# Mutating the loops of a nanobody against Paenibacillus HPr

The starting design was a 123-residue nanobody that had no reliably predicted position on its target, an HPr family phosphocarrier protein from Paenibacillus.

Target sequence: MEKQFTIKNPQGIHARPAGAIMKKATEYANAQIMLEFNGRKVSAKSITGVLTLGMKAGDIITVSAEGDQAAEAIDAVGAVLETVLD

Starting nanobody: QVQLVESGGGLAKPGGSLRLSCVATGTLGEPVQIGWYRQAPGKDRELVAEIIYIDNINYADSVKGRFTISRDDAKNAVYLQMSDLKSEDTAVYYCNIQTVSNRGGRPIIYSYWGQGTRVTVSS

Every structure and effect on binding described here was computed by a structure prediction model, and is a plausible estimate rather than a measurement. A script chose the mutations, and each variant was made from, and compared with, the best design so far. Residues are numbered sequentially along each chain, not by an antibody scheme, and CDR1, CDR2 and CDR3 are the binder's three recognition loops.

## 1. Y53H/I109F

The first variant put histidine in place of the binder's Y53, in CDR2, and phenylalanine in place of I109, in CDR3. Neither original residue had identifiable partners on the target. The pair scored below the starting design and was dropped. Its placement was also uncertain, so no contact explained the loss, and neither mutation could be blamed from this comparison alone.

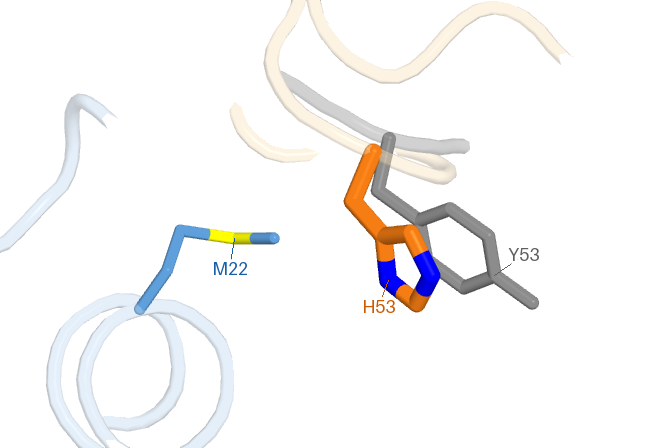
Y53H near target M22, with the old binder laid onto the new pose, the old side chain in gray, the new one in orange and the target's residues in blue. Dashes in these pictures mark polar contacts in a single prediction; some don't hold up in repeat predictions, and the text doesn't count them.

## 2. V32I

In CDR1, V32, whose contacts were unknown, was lengthened by one carbon to isoleucine. This was predicted to be neutral, and the starting design was retained. The binder still had no settled position. Both side chains are branched and nonpolar, which may be why the exchange mattered so little.

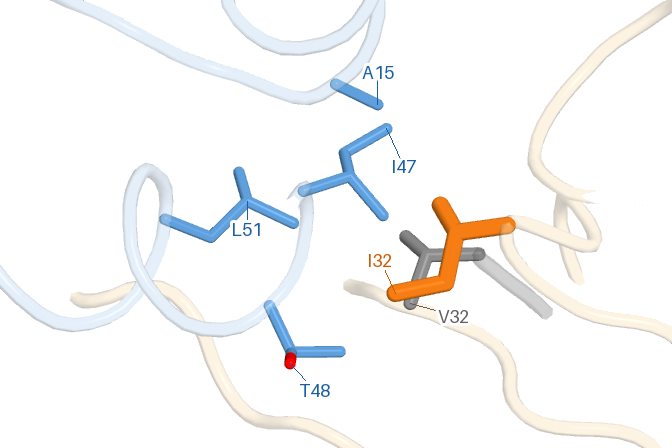
V32I with target residues A15, I47, T48 and L51.

## 3. Y53V/N56K

Two CDR2 residues without defined partners changed together: Y53 became the smaller valine, and N56 a positively charged lysine. The combination was predicted to be harmful and was discarded. No dependable pose emerged to show whether the missing ring or the added charge was responsible.

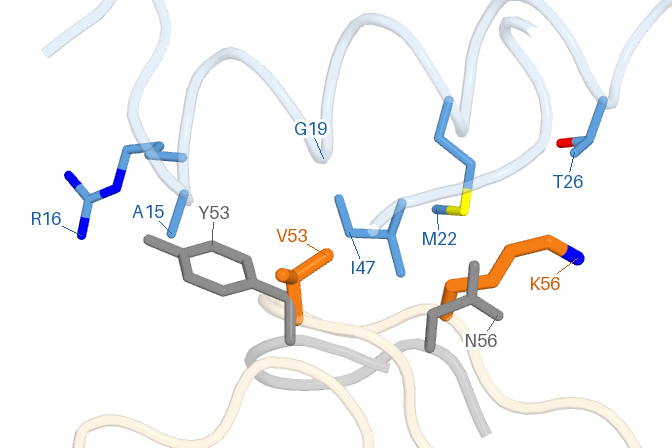
Y53V/N56K with target residues A15, R16, G19, M22, T26 and I47.

## 4. P107V/I109Q

In CDR3, valine replaced the conformationally restricted P107, and polar glutamine replaced I109. What either had touched was unresolved. This variant scored below the starting design, and its own orientation was doubtful. It altered both backbone freedom and side-chain polarity, and the two effects could not be separated.

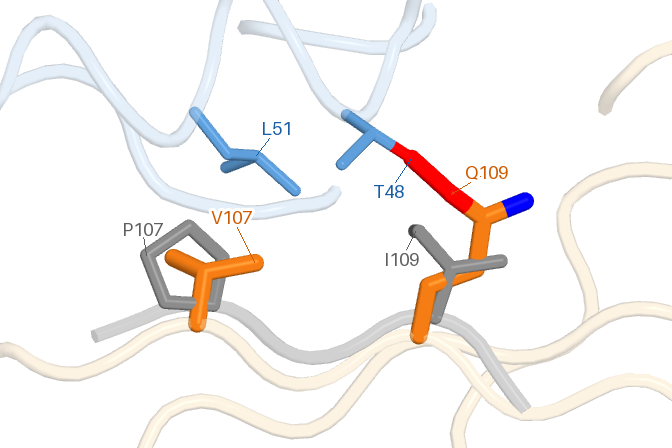
P107V/I109Q near target T48 and L51, with the old binder superimposed on the new pose.

## 5. Y53F

Phenylalanine at binder position 53 kept the ring of the tyrosine, whose partners were undetermined, and removed only its hydroxyl. The mutation was predicted to be deleterious. This suggested that an aromatic ring alone did not stand in for tyrosine, although with the complex unresolved no particular hydrogen bond could be assigned to the hydroxyl.

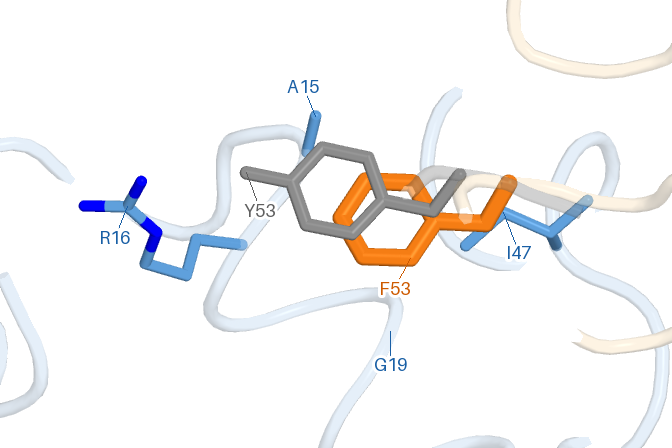
Y53F with target residues A15, R16, G19 and I47.

## 6. Y53H

Here Y53, still without assigned contacts, became histidine with no accompanying mutation. The variant scored below the starting design and again lacked a trustworthy pose. Histidine's smaller, more polar ring was thus unfavorable by itself, and the result of variant 1 need not have involved I109F.

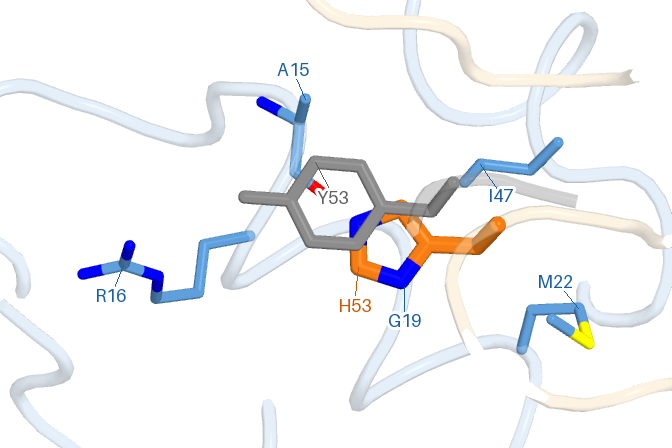
Y53H with target residues A15, R16, G19, M22 and I47.

## 7. Y53P/G105L

Proline replaced Y53 in CDR2, while leucine replaced G105 in CDR3; neither site had been located on the target. Together they were predicted to be harmful. There was no reliable interface to inspect. Both mutations narrow the conformations open to the backbone, so altered loop shape was a possible cause, as was the loss of tyrosine.

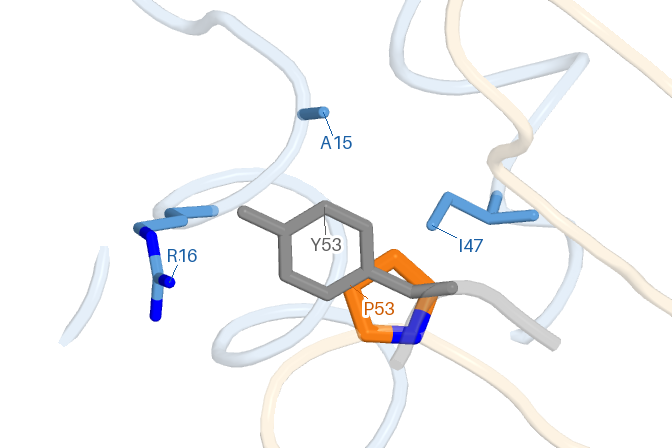
Y53P with target residues A15, R16 and I47.

## 8. Y53M/N56L

The binder's Y53 and N56, with no established contacts, were exchanged for nonpolar methionine and leucine. The result scored below the starting design, and its position remained ambiguous. Supplying CDR2 with these greasy side chains apparently did not make up for what had been removed.

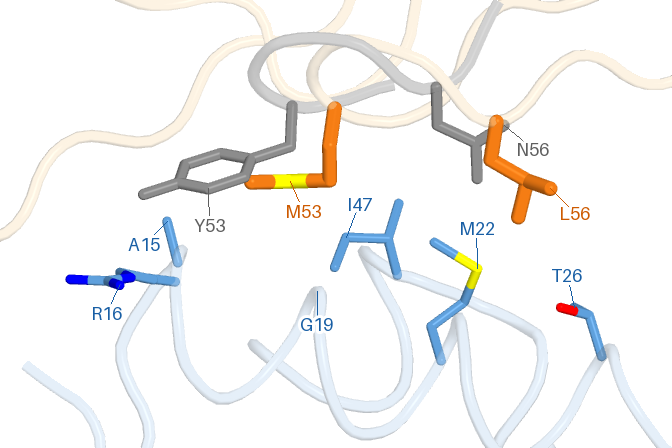
Y53M/N56L with target residues A15, R16, G19, M22, T26 and I47.

## 9. I52L/Y53M

The same methionine was paired with a change of the neighboring binder residue, I52, to its isomer leucine. The partners of both original residues were unknown. This pair was predicted to be deleterious and yielded no interpretable contacts. Every variant that removed Y53 had fared worse, which pointed to the tyrosine without clearing I52L.

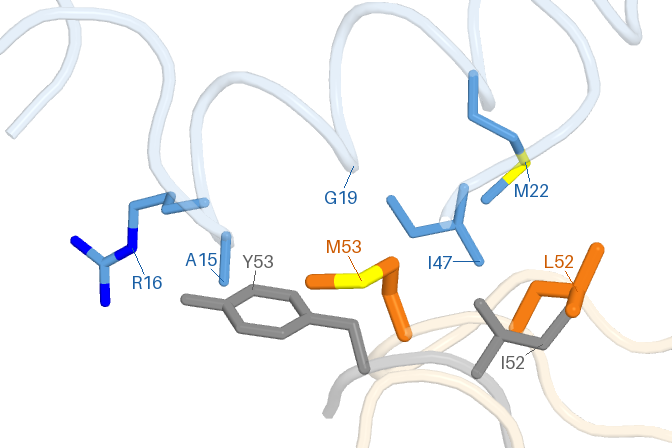
I52L/Y53M with target residues A15, R16, G19, M22 and I47.

## 10. V100A

In CDR3, V100, which had no definite place on the target, was trimmed to alanine. The smaller residue scored below valine, which was kept. A loss of nonpolar surface might have been responsible, but the pose was too uncertain to confirm it.

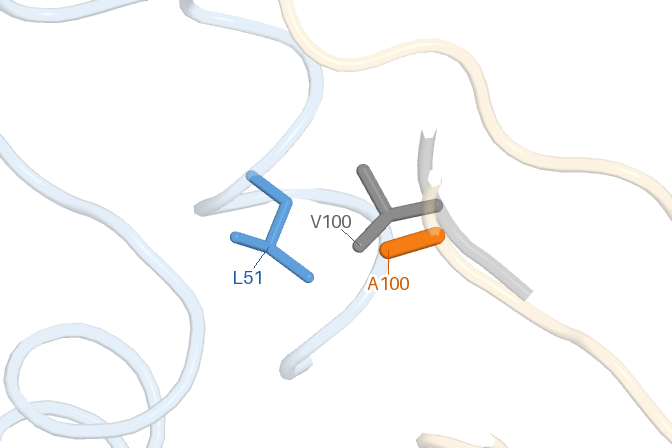
V100A beside target L51.

## 11. I52E

Glutamate introduced a negative charge in place of the binder's I52, whose surroundings on the target were undefined. The mutation was predicted to be harmless, but it brought no gain and was not carried forward. Since neither design had a credible pose, this said little about whether a formed interface would tolerate the charge.

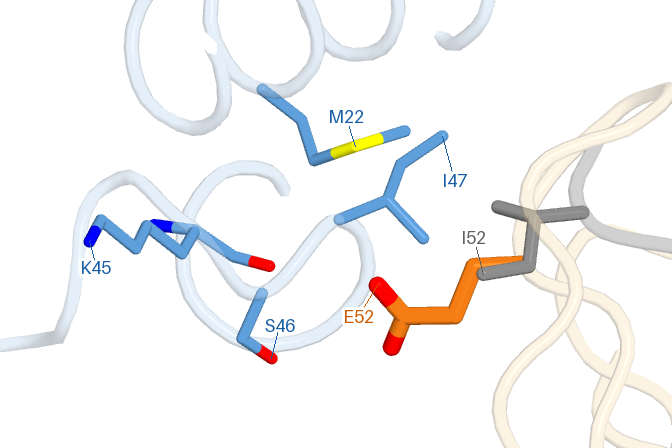
I52E with target residues M22, K45, S46 and I47.

## 12. N102Y

The small, polar N102 in CDR3, with no known partner, became tyrosine. This variant scored above the starting design and became the best design so far.

For the first time, the nanobody took a well-defined position. Y102 lay against target H14, while the binder's Y53 rested on target A15, R16 and I47. Tyrosine offers a broad, flat surface that asparagine lacks, and its contact with the histidine probably helped to anchor CDR3.

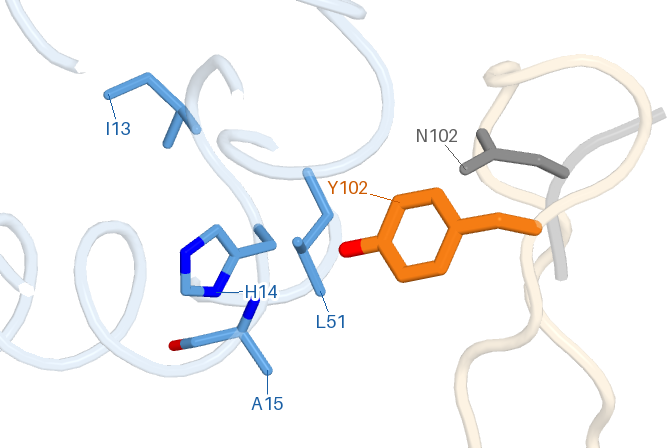
N102Y with target residues I13, H14, A15 and L51.

## 13. Y53E

With N102Y in place, glutamate replaced Y53, which had been lying against target A15, R16 and I47. The mutation was predicted to be strongly deleterious and was rejected, and the defined pose was lost.

A nearby arginine might seem to invite an acidic partner, but target A15 and I47 are nonpolar, as is much of the stem of R16. The site probably favored tyrosine's broad ring, whereas a carboxylate would be costly to strip of water there. The earlier phenylalanine and histidine results suggested that the preference was for tyrosine specifically.

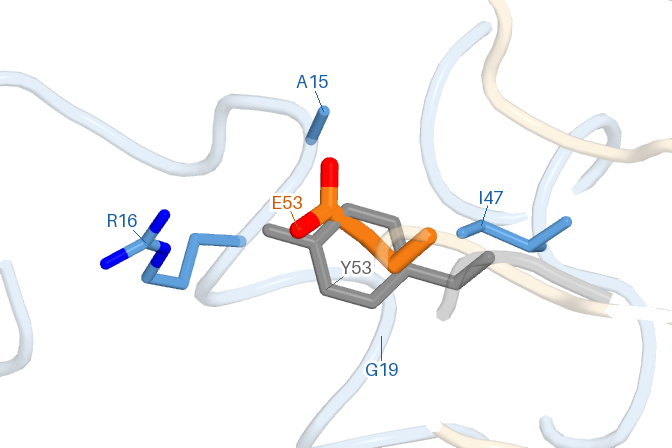
Y53E with target residues A15, R16, G19 and I47.

## 14. P107G

The binder's P107, which sat against target G54, was changed to glycine. The variant scored far above the best design so far, and P107G joined N102Y.

G107 formed a hydrogen bond with target L51, main chain to main chain. Proline has no backbone NH and little rotational freedom, while glycine has both, so the mutation plausibly let the loop settle into a shape that allowed this bond.

Contacts shifted elsewhere too. Binder Y102 reached target L51, and binder R106 met target T52 while also approaching the like charge of target R40. Binder V32 left target I47, and the backbone of binder G105 lost a hydrogen bond to target K56. The large gain may therefore have reflected a broader refitting that outweighed these costs.

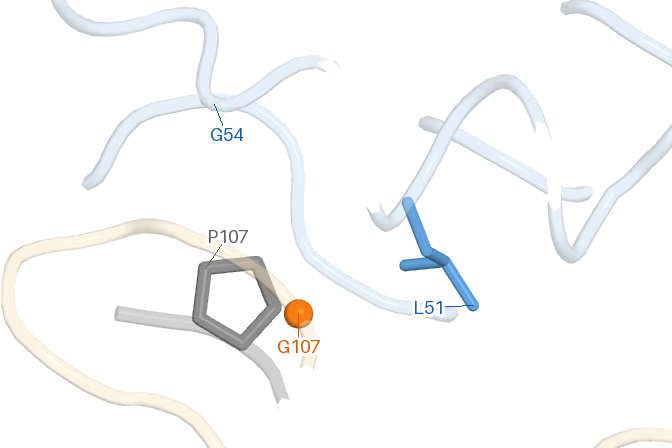
P107G with target residues L51 and G54.

## 15. N56F/G105A

In CDR2, N56, which contacted target M22, became phenylalanine. In CDR3, G105, which only grazed target G54, became alanine. The pair was predicted to be beneficial, and both mutations were carried forward.

F56 spread across M22, K23 and T26 on a target helix, and A105 fitted against target G54 and K56, although binder R106 lost its contact with target T52. The phenyl ring likely suited the methionine and the hydrocarbon parts of the lysine and threonine, while alanine's methyl may have filled a small gap. Neither mutation was tried alone, so the credit could not be divided.

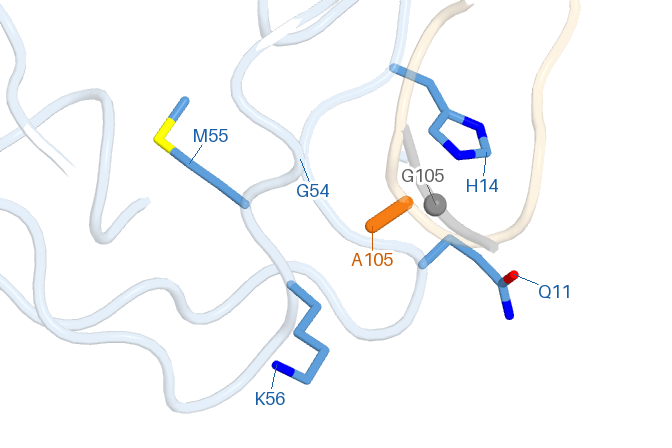
G105A with target residues Q11, H14, G54, M55 and K56.

## 16. I52V

The binder's I52, in contact with target M22 and I47, was shortened to valine. The variant scored about level with the best design so far, and isoleucine stayed. V52 touched the same two residues, suggesting that the extra carbon contributed little to this nonpolar contact.

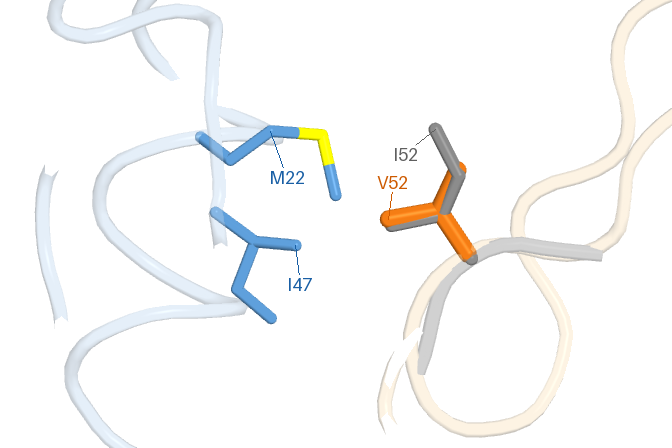
I52V with target residues M22 and I47.

## 17. I52N/Y102R

Asparagine replaced binder I52, which lay on target M22 and I47. Arginine replaced binder Y102, which touched target H14 and L51 and was hydrogen-bonded to the backbone of target A15. Together the mutations were predicted to be very harmful, and they were not kept.

The nanobody could no longer be placed reliably. Losing the tyrosine that had first established the pose was a likely cause, but a polar amide facing two hydrophobic residues may also have contributed, and this variant could not distinguish them.

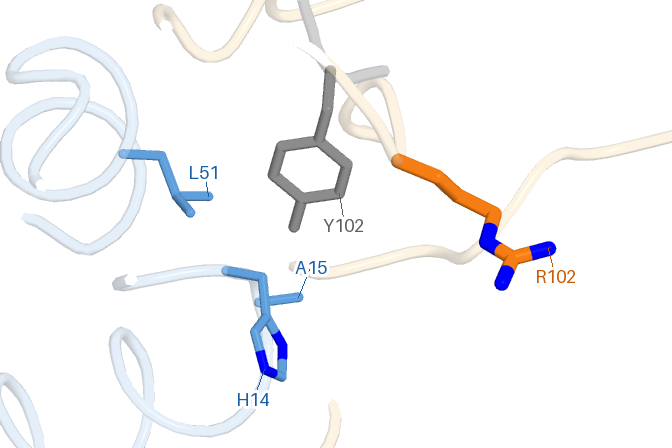
Y102R with target residues H14, A15 and L51.

## The resulting design and the target's preferences

The best design overall was variant 15, which carried N56F/N102Y/G105A/P107G. It scored far above the starting design, and its interface was predicted with confidence.

Final nanobody: QVQLVESGGGLAKPGGSLRLSCVATGTLGEPVQIGWYRQAPGKDRELVAEIIYIDFINYADSVKGRFTISRDDAKNAVYLQMSDLKSEDTAVYYCNIQTVSYRGARGIIYSYWGQGTRVTVSS

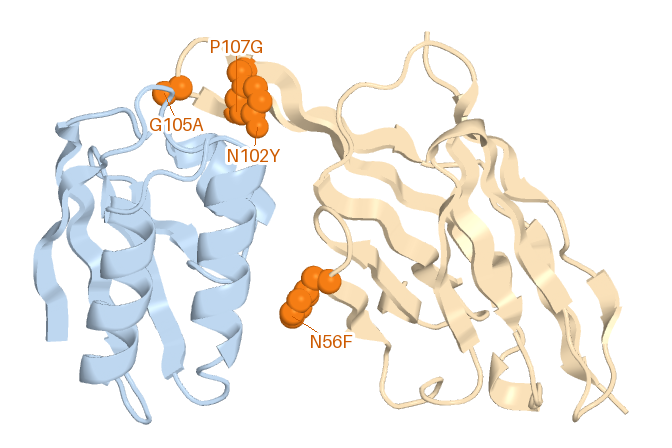
The whole final complex, with the target in pale blue, the binder in pale orange and the side chains that differ from the start as orange spheres.

The predictions favored a binder that covered the target's nonpolar helical residues, especially A15, M22, I47 and L51, with aromatic and aliphatic side chains. The clearest evidence came from three binder positions tested singly. Position 53 favored tyrosine, against target A15, R16 and I47. Position 102 also favored tyrosine, which met target H14 and L51 and bonded to the backbone of A15. Position 107 favored glycine over proline, with its main chain bonded to that of target L51.

Around these, binder V32, V100 and I109 converged on target L51, with I109 also reaching T48. Either isoleucine or valine served at binder position 52, against target M22 and I47. Phenylalanine at 56 and alanine at 105 were helpful as a pair. Binder D55 made a salt bridge with target K23, and binder R106 remained near the like charge of target R40, but neither was varied, so their importance was unknown.

The predictions argued against replacing the binder's Y53, whether with another ring or with an acid, against shrinking V100 to alanine, and against keeping proline at 107. They also strongly disfavored combining asparagine at 52 with arginine at 102, where the preferred design offered this target a branched hydrophobic side chain and a tyrosine.